Replacements in a minibinder against a bacterial effector binding domain

The starting design is a helical minibinder of 90 residues. It sits against its target, the effector binding domain of a bacterial transcription activator from Candidatus Izimaplasma, mainly through its fourth helix, its first helix and its N-terminal loop. All structures and binding effects described here are computed, and none has been measured.

Target sequence: MKHKIAEFEDRFFIGIEYEGGVKPGETGKFGQLWDDFLREDIKLLKDIPNKNKFIGLECYPPDFRESQTFDYYALLETNELVKKDGFSSKKLPKGKYLLFEINFDDIHNEIQQVYKHVKENNVNIHYGFDYEDYLQGQDYTKTGAILNFALKLEE

Starting design: GFPLASSYSYKMSKAEAIEQLQRMISRSEDENDKRALQEVLDAVESTDSNDPEEISALLARELRAALSAGKFDSPETKMVIAQMLKGMSR

This is the structural model for those sequences.
């Protein structure tokens, strides 16, 4: 799998949370979340200095192994930490990240292959979150569209 | 074992698919996008099935057909469709 290490300062995001967490055996409503964000909520953020970059953030709470429920956010990268009523604000911590270039068409299998790579190579990752880094100028309805799937490295 | 997205498949009931398509149509400012979404909505409304697996398969087929025919203009509409398809089995 094509991958690289990148180093970032603290990065800031604002957006909306998938209500109630994403659960196994329960159908996820990712289309509804992104429609709400991109078609309605984004209008309320128009005056916030931002990088016009969107991510899907997966946060795994400490009880994730038992609950199998993770938090998901549709987020816009902002220039600074911004708090606004009705929105979630997130910070991705400074440090090194492992970025895998993956095909959107088969994203679930591609993510499985990322974690297989991590396990086989004994990569020391932070298990609290990972994210889908949507690249500017990509049409994710087209065959061959790519994104970065990103994991934070531990020290 | 990792608890990855592959164990979190997405299915929509007929009512959910109709509501989602109607919300997208009402929010769209692009007439081509509206027209294409209305065609998908008509297909979903016309089916006799209420089985979520059959509805999700129909929805995915119709959306992919419209995409292949180049019927969507707006990047926002396309991103939403991509997120809908991400949650569906191929």
């Amino acid at each position: 799998m094509k991958h690289k290490i990148a180093e970032f300062e603290d990065r800031f995001f604002i957006g909306i949370e998938y209500e109630g967490g994403v659960k196994p055996g329960e159908t996820g409503k990712f289309g509804q979340l992104w429609d709400d964000f991109l078609r309605e909520d984004i209008k309320l953020l128009k005056d916030i200095p931002n990088k016009n970059k969107f991510i899907g953030l997966e946060c795994y709470p400490p009880d994730f192994r038992e609950s199998q429920t993770f938090d998901y956010y549709a987020l816009l990268e902002t220039n600074e930490l911004v708090k606004k009523d009705g929105f979630s604000s997130k910070k991705l911590p400074k440090g090194k990240y492992l970025l895998f270039e993956i095909n959107f068409d088969d994203i679930h299998n591609e993510i499985q292959q990322v974690y297989k790579h991590v396990k086989e190579n004994n990569v020391n990752i932070h298990y609290g979150f990972d994210y889908e880094d949507y690249l500017q100028g990509q049409d994710y309805t087209k065959t061959g569209a790519i994104l970065n799937f990103a994991l934070k490295l531990e020290e | 074992g990792f608890p990855l997205a592959s164990s979190y498949s997405y299915k929509m009931s007929k009512a959910e698919a109709i509501e989602q398509l109607q919300r997208m149509i009402s929010r769209s400012e692009d007439e081509n996008d509206k027209r294409a979404l209305q065609e998908v909505l008509d297909a979903v409304e016309s089916t006799d099935s209420n089985d979520p697996e059959e509805i999700s398969a129909l929805l995915a087929r119709e959306l992919r057909a419209a995409l292949s025919a180049g019927k969507f203009d707006s990047p926002e509409t396309k991103m939403v469709i991509a997120q809908m398809l991400k949650g569906m089995s191929r």

On the binder's fourth helix, Met79, Ala82, Gln83 and Lys86 face a largely aromatic target surface that includes Phe30, Trp34, Phe104, Tyr134 and Tyr140. The first helix lies beside the target's stretch from Gln32 to Glu40, while the binder's Tyr8 and Tyr10 rest on the target loop from Val22 to Lys29. Each replacement is made in the working design, meaning the best one so far, which at first is the starting design.

Lys11, in the binder's N-terminal loop, makes a backbone hydrogen bond to the target's Thr27. What happens with serine in place of Lys11?

Result: Predicted affinity is about the same, and the working design stays as it is. Ser11 has no lasting contact, and the binder's Phe2 leaves the target's Tyr115, suggesting that neither contact contributes much.

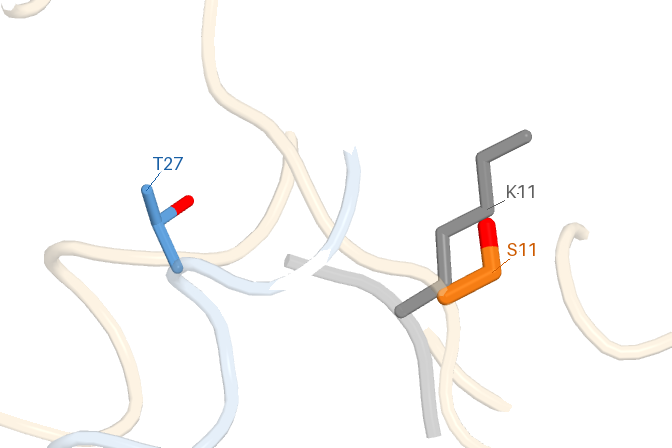
Serine in place of Lys11 near the target's Thr27, with the old side chain gray, the new one orange and target residues blue. The close-ups each come from a single predicted structure, whose polar contacts are dashed; the text follows the consensus of the predictions, so the two can differ.

On the fourth helix, Lys86 lies against the target's Phe30, Phe104 and Ile107. It forms a salt bridge with Glu132, a hydrogen bond to Tyr72 and a backbone hydrogen bond to His108. How does phenylalanine in place of Lys86 fare?

Result: The predicted effect is negative, so lysine stays. The ring still meets Phe104 and Ile107 but makes none of the polar bonds. Hydrophobic contact alone probably cannot substitute for a charged amino group here.

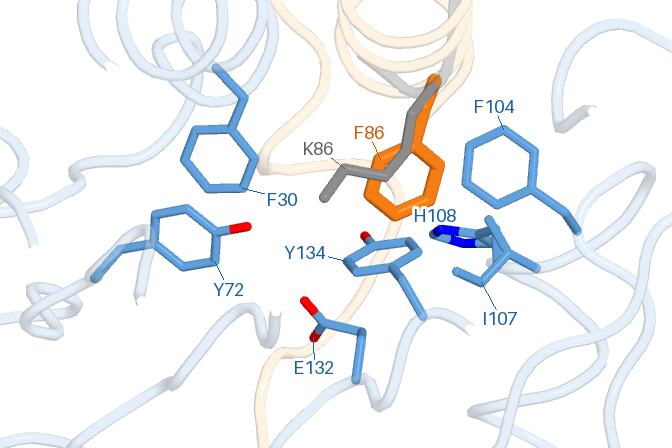
Phenylalanine in place of Lys86, with the target's Tyr72, Phe104, Ile107 and Glu132.

What about glycine in place of Lys86, the same partner of the target's Tyr72 and Glu132?

Result: This design is expected to reduce affinity sharply and is set aside. No reliable bound arrangement emerges, so its contacts cannot be read. Glycine removes both the charge and the hydrocarbon stem, and may also loosen the helix.

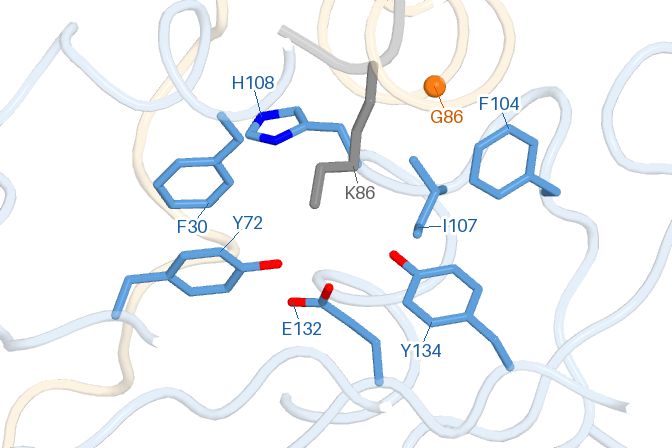
Glycine in place of Lys86, with the target's Phe30, Tyr72 and Glu132.

Leu4, in the binder's N-terminal loop, has no consistent contact with the target. What does tyrosine in place of Leu4 do?

Result: The predicted effect is neutral, and leucine remains. Tyr4 hydrogen-bonds to the target's Glu58 and rests against Phe70 and Ile111. These contacts look favorable and do not explain the lack of a gain.

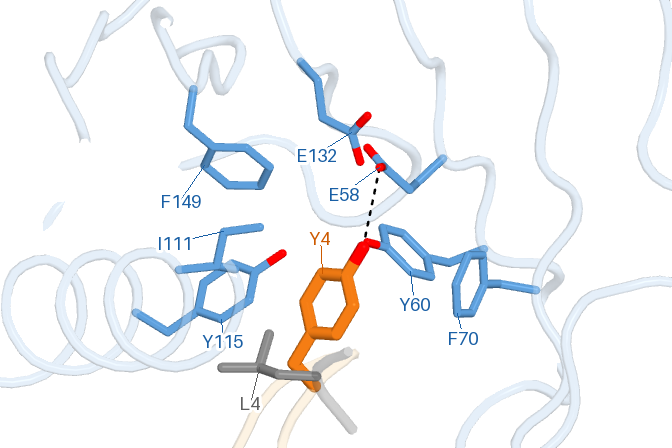
Tyrosine in place of Leu4, with the target's Glu58, Phe70 and Ile111.

Arg23, on the binder's first helix, forms a salt bridge with the target's Asp36. What follows from aspartate in place of Arg23?

Result: Affinity is expected to fall, so arginine stays. Asp23 hydrogen-bonds to the target's Gln32, but the salt bridge is gone. A likely cause of the decline is repulsion between the new carboxylate and the target's Asp35 and Asp36.

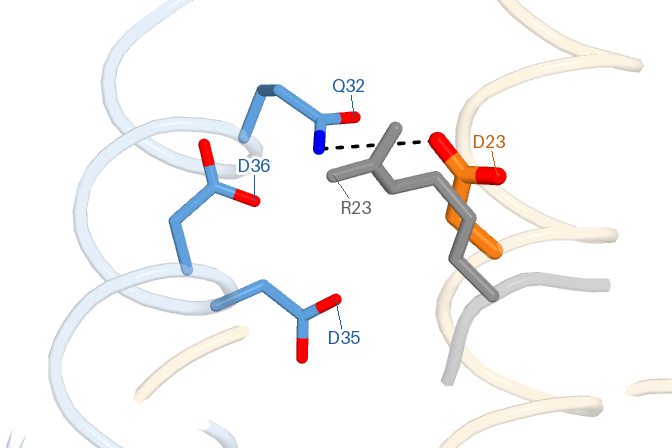
Aspartate in place of Arg23, with the target's Gln32, Asp35 and Asp36.

Back in the binder's loop, how does valine in place of Leu4, a residue with no regular target partner, affect the design?

Result: Predicted binding hardly moves, and the replacement is not kept. Valine finds no regular partner either, so shortening this side chain presumably leaves the interface much as it is.

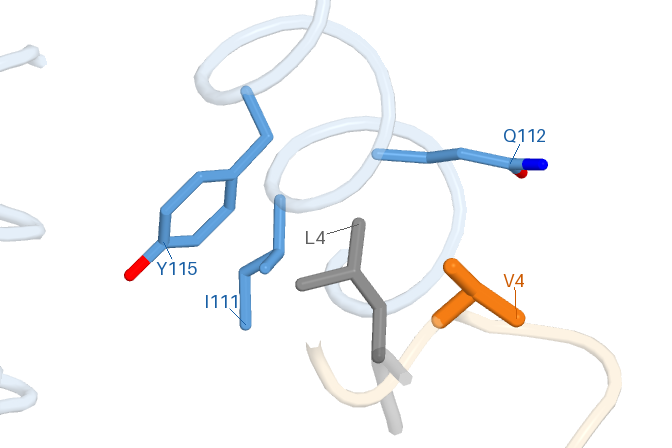
Valine in place of Leu4, with the target's Ile111, Gln112 and Tyr115.

Gln20, on the binder's first helix, leans against the target's Gln32. What is the effect of histidine in place of Gln20?

Result: No appreciable change is predicted, and glutamine stays. His20 touches the target's Gly31 and Gln32 and hydrogen-bonds to the Gln32 backbone, while the binder's Met84 also reaches Gly31. Either polar side chain seems adequate here.

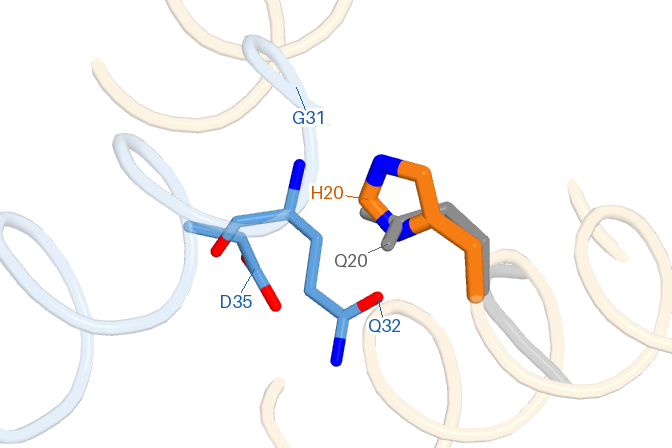
Histidine in place of Gln20, with the target's Gly31, Gln32 and Asp35.

Leu85 sits on the binder's fourth helix without a persistent target contact. How does the design respond to phenylalanine in place of Leu85?

Result: The replacement is expected to enhance affinity, and Phe85 enters the working design. It too lacks a persistent contact, and the binder's Lys78 stops resting on the target's Thr141, so the contacts do not explain the gain. Altered packing within the binder is one possibility.

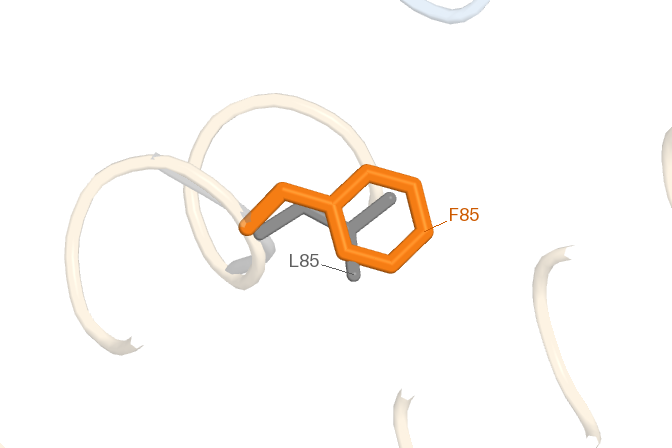
Phenylalanine in place of Leu85, with no target residue close enough to be drawn.

Pro3, in the binder's N-terminal loop, only grazes the target's Tyr60 and Phe64. What comes of leucine in place of Pro3?

Result: The design is predicted to bind about as well as the working design, which keeps proline. Leu3 settles against the target's Tyr115, but a contact from a probably mobile chain end may be worth little.

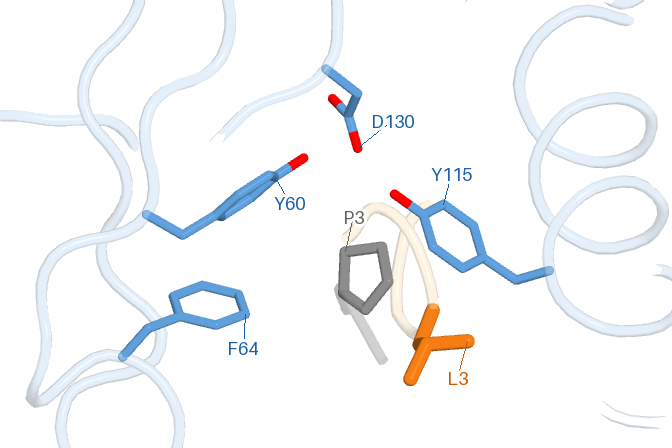
Leucine in place of Pro3, with the target's Tyr60, Phe64 and Tyr115.

At the tip of that loop, Gly1 brushes the target's Tyr127. What does aspartate in place of Gly1 do?

Result: The predicted effect is negligible, so glycine stays. Asp1 makes only a glancing contact with the target's Arg65, apparently too loose for the opposite charges to matter.

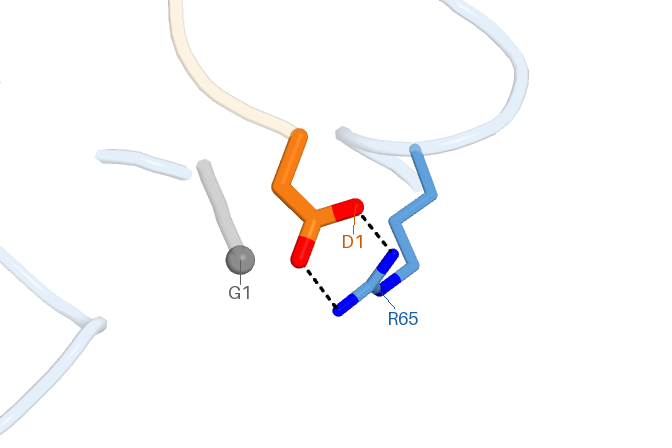
Aspartate in place of Gly1 near the target's Arg65, with the old binder laid onto the new pose.

The binder's Lys86 still bonds to the target's Tyr72 and Glu132 and lies against Phe30, Phe104 and Ile107. How does glutamate in place of Lys86 fare?

Result: The predicted effect is strongly negative, and lysine is retained. Glu86 keeps the Phe104 and Ile107 contacts and adds a hydrogen bond to the target's His108, but loses Phe30, Tyr72 and Glu132. Reversing the charge probably turns attraction to Glu132 into repulsion.

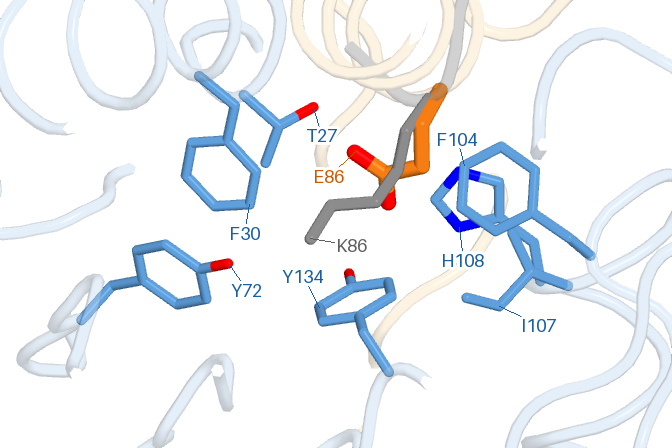
Glutamate in place of Lys86, with the target's Tyr72, Phe104, Ile107 and His108.

In the working design, Arg27 on the first helix forms salt bridges with the target's Asp35, Asp36 and Glu40 and lies against Arg39. What happens with alanine in place of Arg27?

Result: A large loss of affinity is expected, and the design is dropped. The binder cannot be placed on the target with any certainty. A methyl group can neither span this acidic patch nor balance its charge, which plausibly removes an anchor.

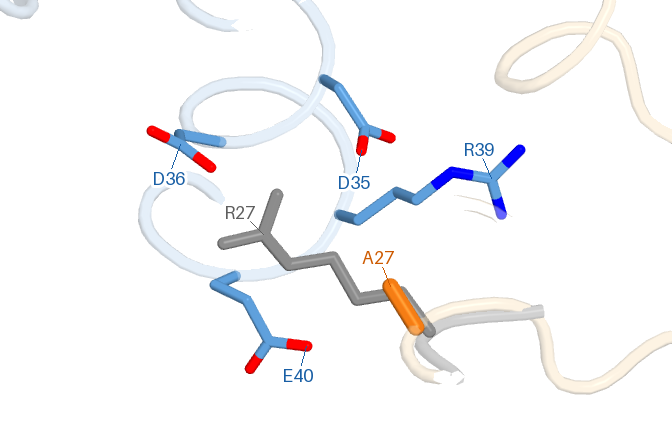
Alanine in place of Arg27, with the target's Asp35, Asp36, Arg39 and Glu40.

Ala82, on the binder's fourth helix, touches the target's Phe104 and Tyr140. What is the effect of leucine in place of Ala82?

Result: Leucine is expected to reduce affinity greatly, so alanine stays. Leu82 meets the same rings, and some contacts appear elsewhere, but the binder's Arg23 and Lys78 lose their salt bridges and Met79 leaves the target's Trp34. The extra bulk probably shifts the helix in its seat.

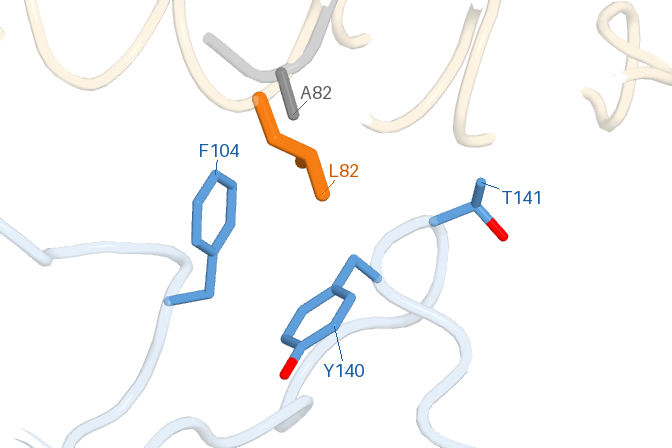
Leucine in place of Ala82, with the target's Phe104, Tyr140 and Thr141.

What about glutamine in place of Ala82, against those same two target rings?

Result: Here too the predicted effect is strongly negative, and alanine remains. Gln82 touches Phe104 but not Tyr140, and the binder's Lys78 and Met79 again lose their links to the target's Asp139 and Trp34, respectively. Similar damage from a polar and a nonpolar side chain points to size as the problem.

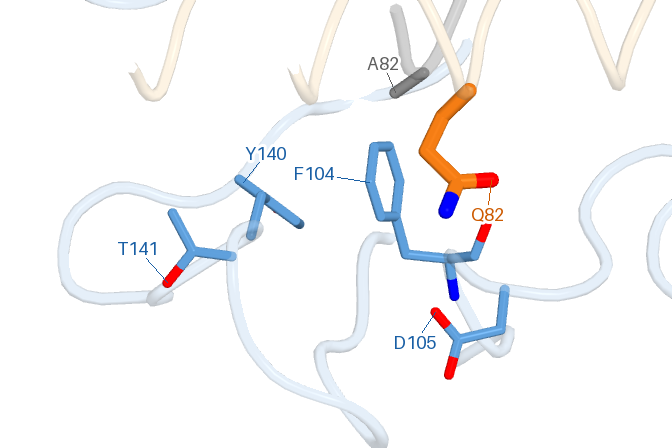
Glutamine in place of Ala82, with the target's Phe104, Asp105 and Tyr140.

The binder's Arg27 pairs with the target's Asp35, Asp36 and Glu40. What follows from phenylalanine in place of Arg27?

Result: The predicted effect is negative, though less so than with alanine, and arginine stays. Phe27 lies against the target's Asp35, Arg39 and Glu40 without forming salt bridges. Bulk seems to preserve part of arginine's contribution, while the rest probably needs the charge.

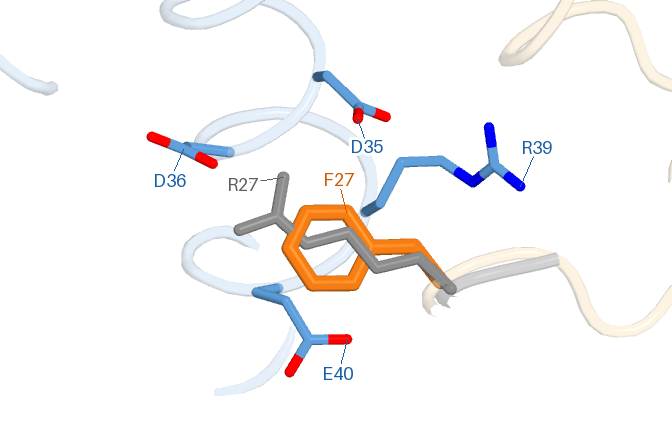
Phenylalanine in place of Arg27, with the target's Asp35, Asp36, Arg39 and Glu40.

Leu4 in the binder's loop still has no settled target contact. What does aspartate in place of Leu4 do?

Result: Computed affinity is essentially unchanged, and leucine is kept. Asp4 hydrogen-bonds to the target's Gln112, which may offer little more than the bonds it would otherwise make with water.

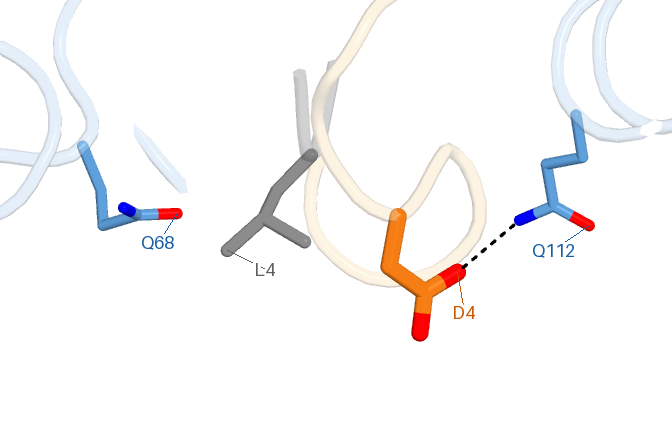
Aspartate in place of Leu4, with the target's Gln68 and Gln112.

Leu67, on the binder's third helix, rests on the target's Thr141. How does glycine in place of Leu67 fare?

Result: The predicted effect is positive, and Gly67 joins Phe85 in the working design. Glycine only skims the target's Thr141 and Lys142, but the binder's Arg64 gains a salt bridge with the target's Asp105 and a hydrogen bond to the Thr141 backbone. The binder's Tyr8 also reaches the target's Phe64. Removing the side chain may let the third helix approach more closely, outweighing the loss of the binder's Arg23 salt bridge and of the Lys86 contact with the target's Phe104.

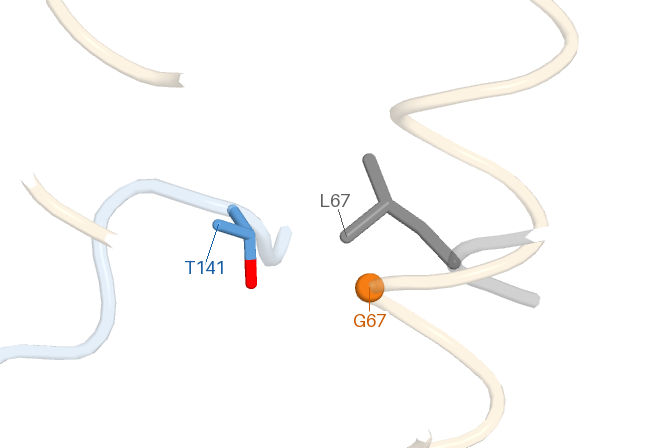
Glycine in place of Leu67, with the target's Thr141.

Gln83, on the binder's fourth helix, lies against the target's Phe30 and Trp34 and hydrogen-bonds to Trp34 and Tyr134. What happens with phenylalanine in place of Gln83?

Result: This replacement is expected to reduce affinity steeply, so glutamine stays. Phe83 touches all three rings but makes neither hydrogen bond, and the binder's Met79 slips off Trp34. Although aromatic, this site appears to need a polar partner for its indole NH and phenolic hydroxyl.

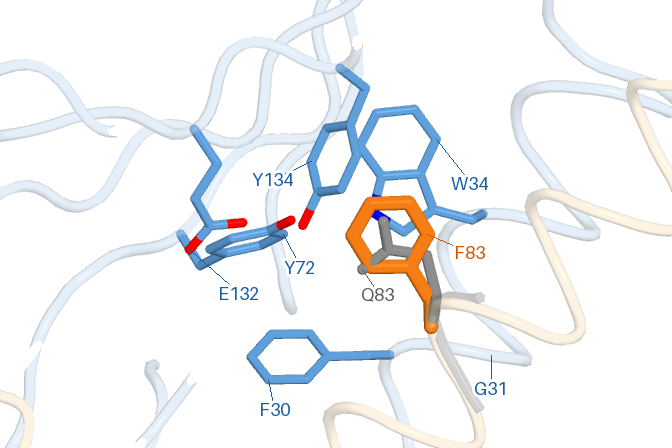
Phenylalanine in place of Gln83, with the target's Phe30, Trp34 and Tyr134.

The best design overall carries phenylalanine in place of Leu85 and glycine in place of Leu67. It is predicted to bind far better than the starting design, and its interface is modelled with confidence. In this complex, Phe85 does reach the target, at Phe104 and Thr141.

Final design: GFPLASSYSYKMSKAEAIEQLQRMISRSEDENDKRALQEVLDAVESTDSNDPEEISALLARELRAAGSAGKFDSPETKMVIAQMFKGMSR

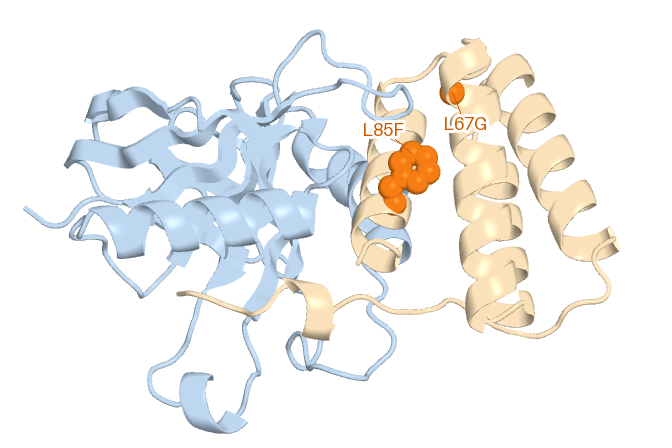
The whole final complex, with the target pale blue, the binder pale orange and the replaced residues Gly67 and Phe85 as orange spheres.

The predictions favor a binder whose fourth helix brings specific polar groups to the target's aromatic surface. Position 86 suits lysine, which reaches the target's Tyr72 and Glu132, and position 83 suits glutamine, which bonds to Trp34 and Tyr134. Position 82 calls for a small side chain such as alanine. The binder's Met79 is never replaced, but its contact with the target's Trp34 disappears in many designs predicted to be weaker, so that contact looks worth preserving.

On the first helix, the predictions favor a long, positive side chain at position 27, facing the target's Asp35, Asp36 and Glu40. They also prefer phenylalanine to leucine at position 85, and glycine to leucine at position 67, possibly because it lets the binder's Arg64 engage the target. The replacements tried at binder positions 1, 3, 4, 11 and 20 make little predicted difference, even when they add contacts. The predictions argue against negative charge at 23 or 86, removal of the positive side chain at 27 or 86, added bulk at 82, and trading the hydrogen bonds at 83 for a hydrophobic ring.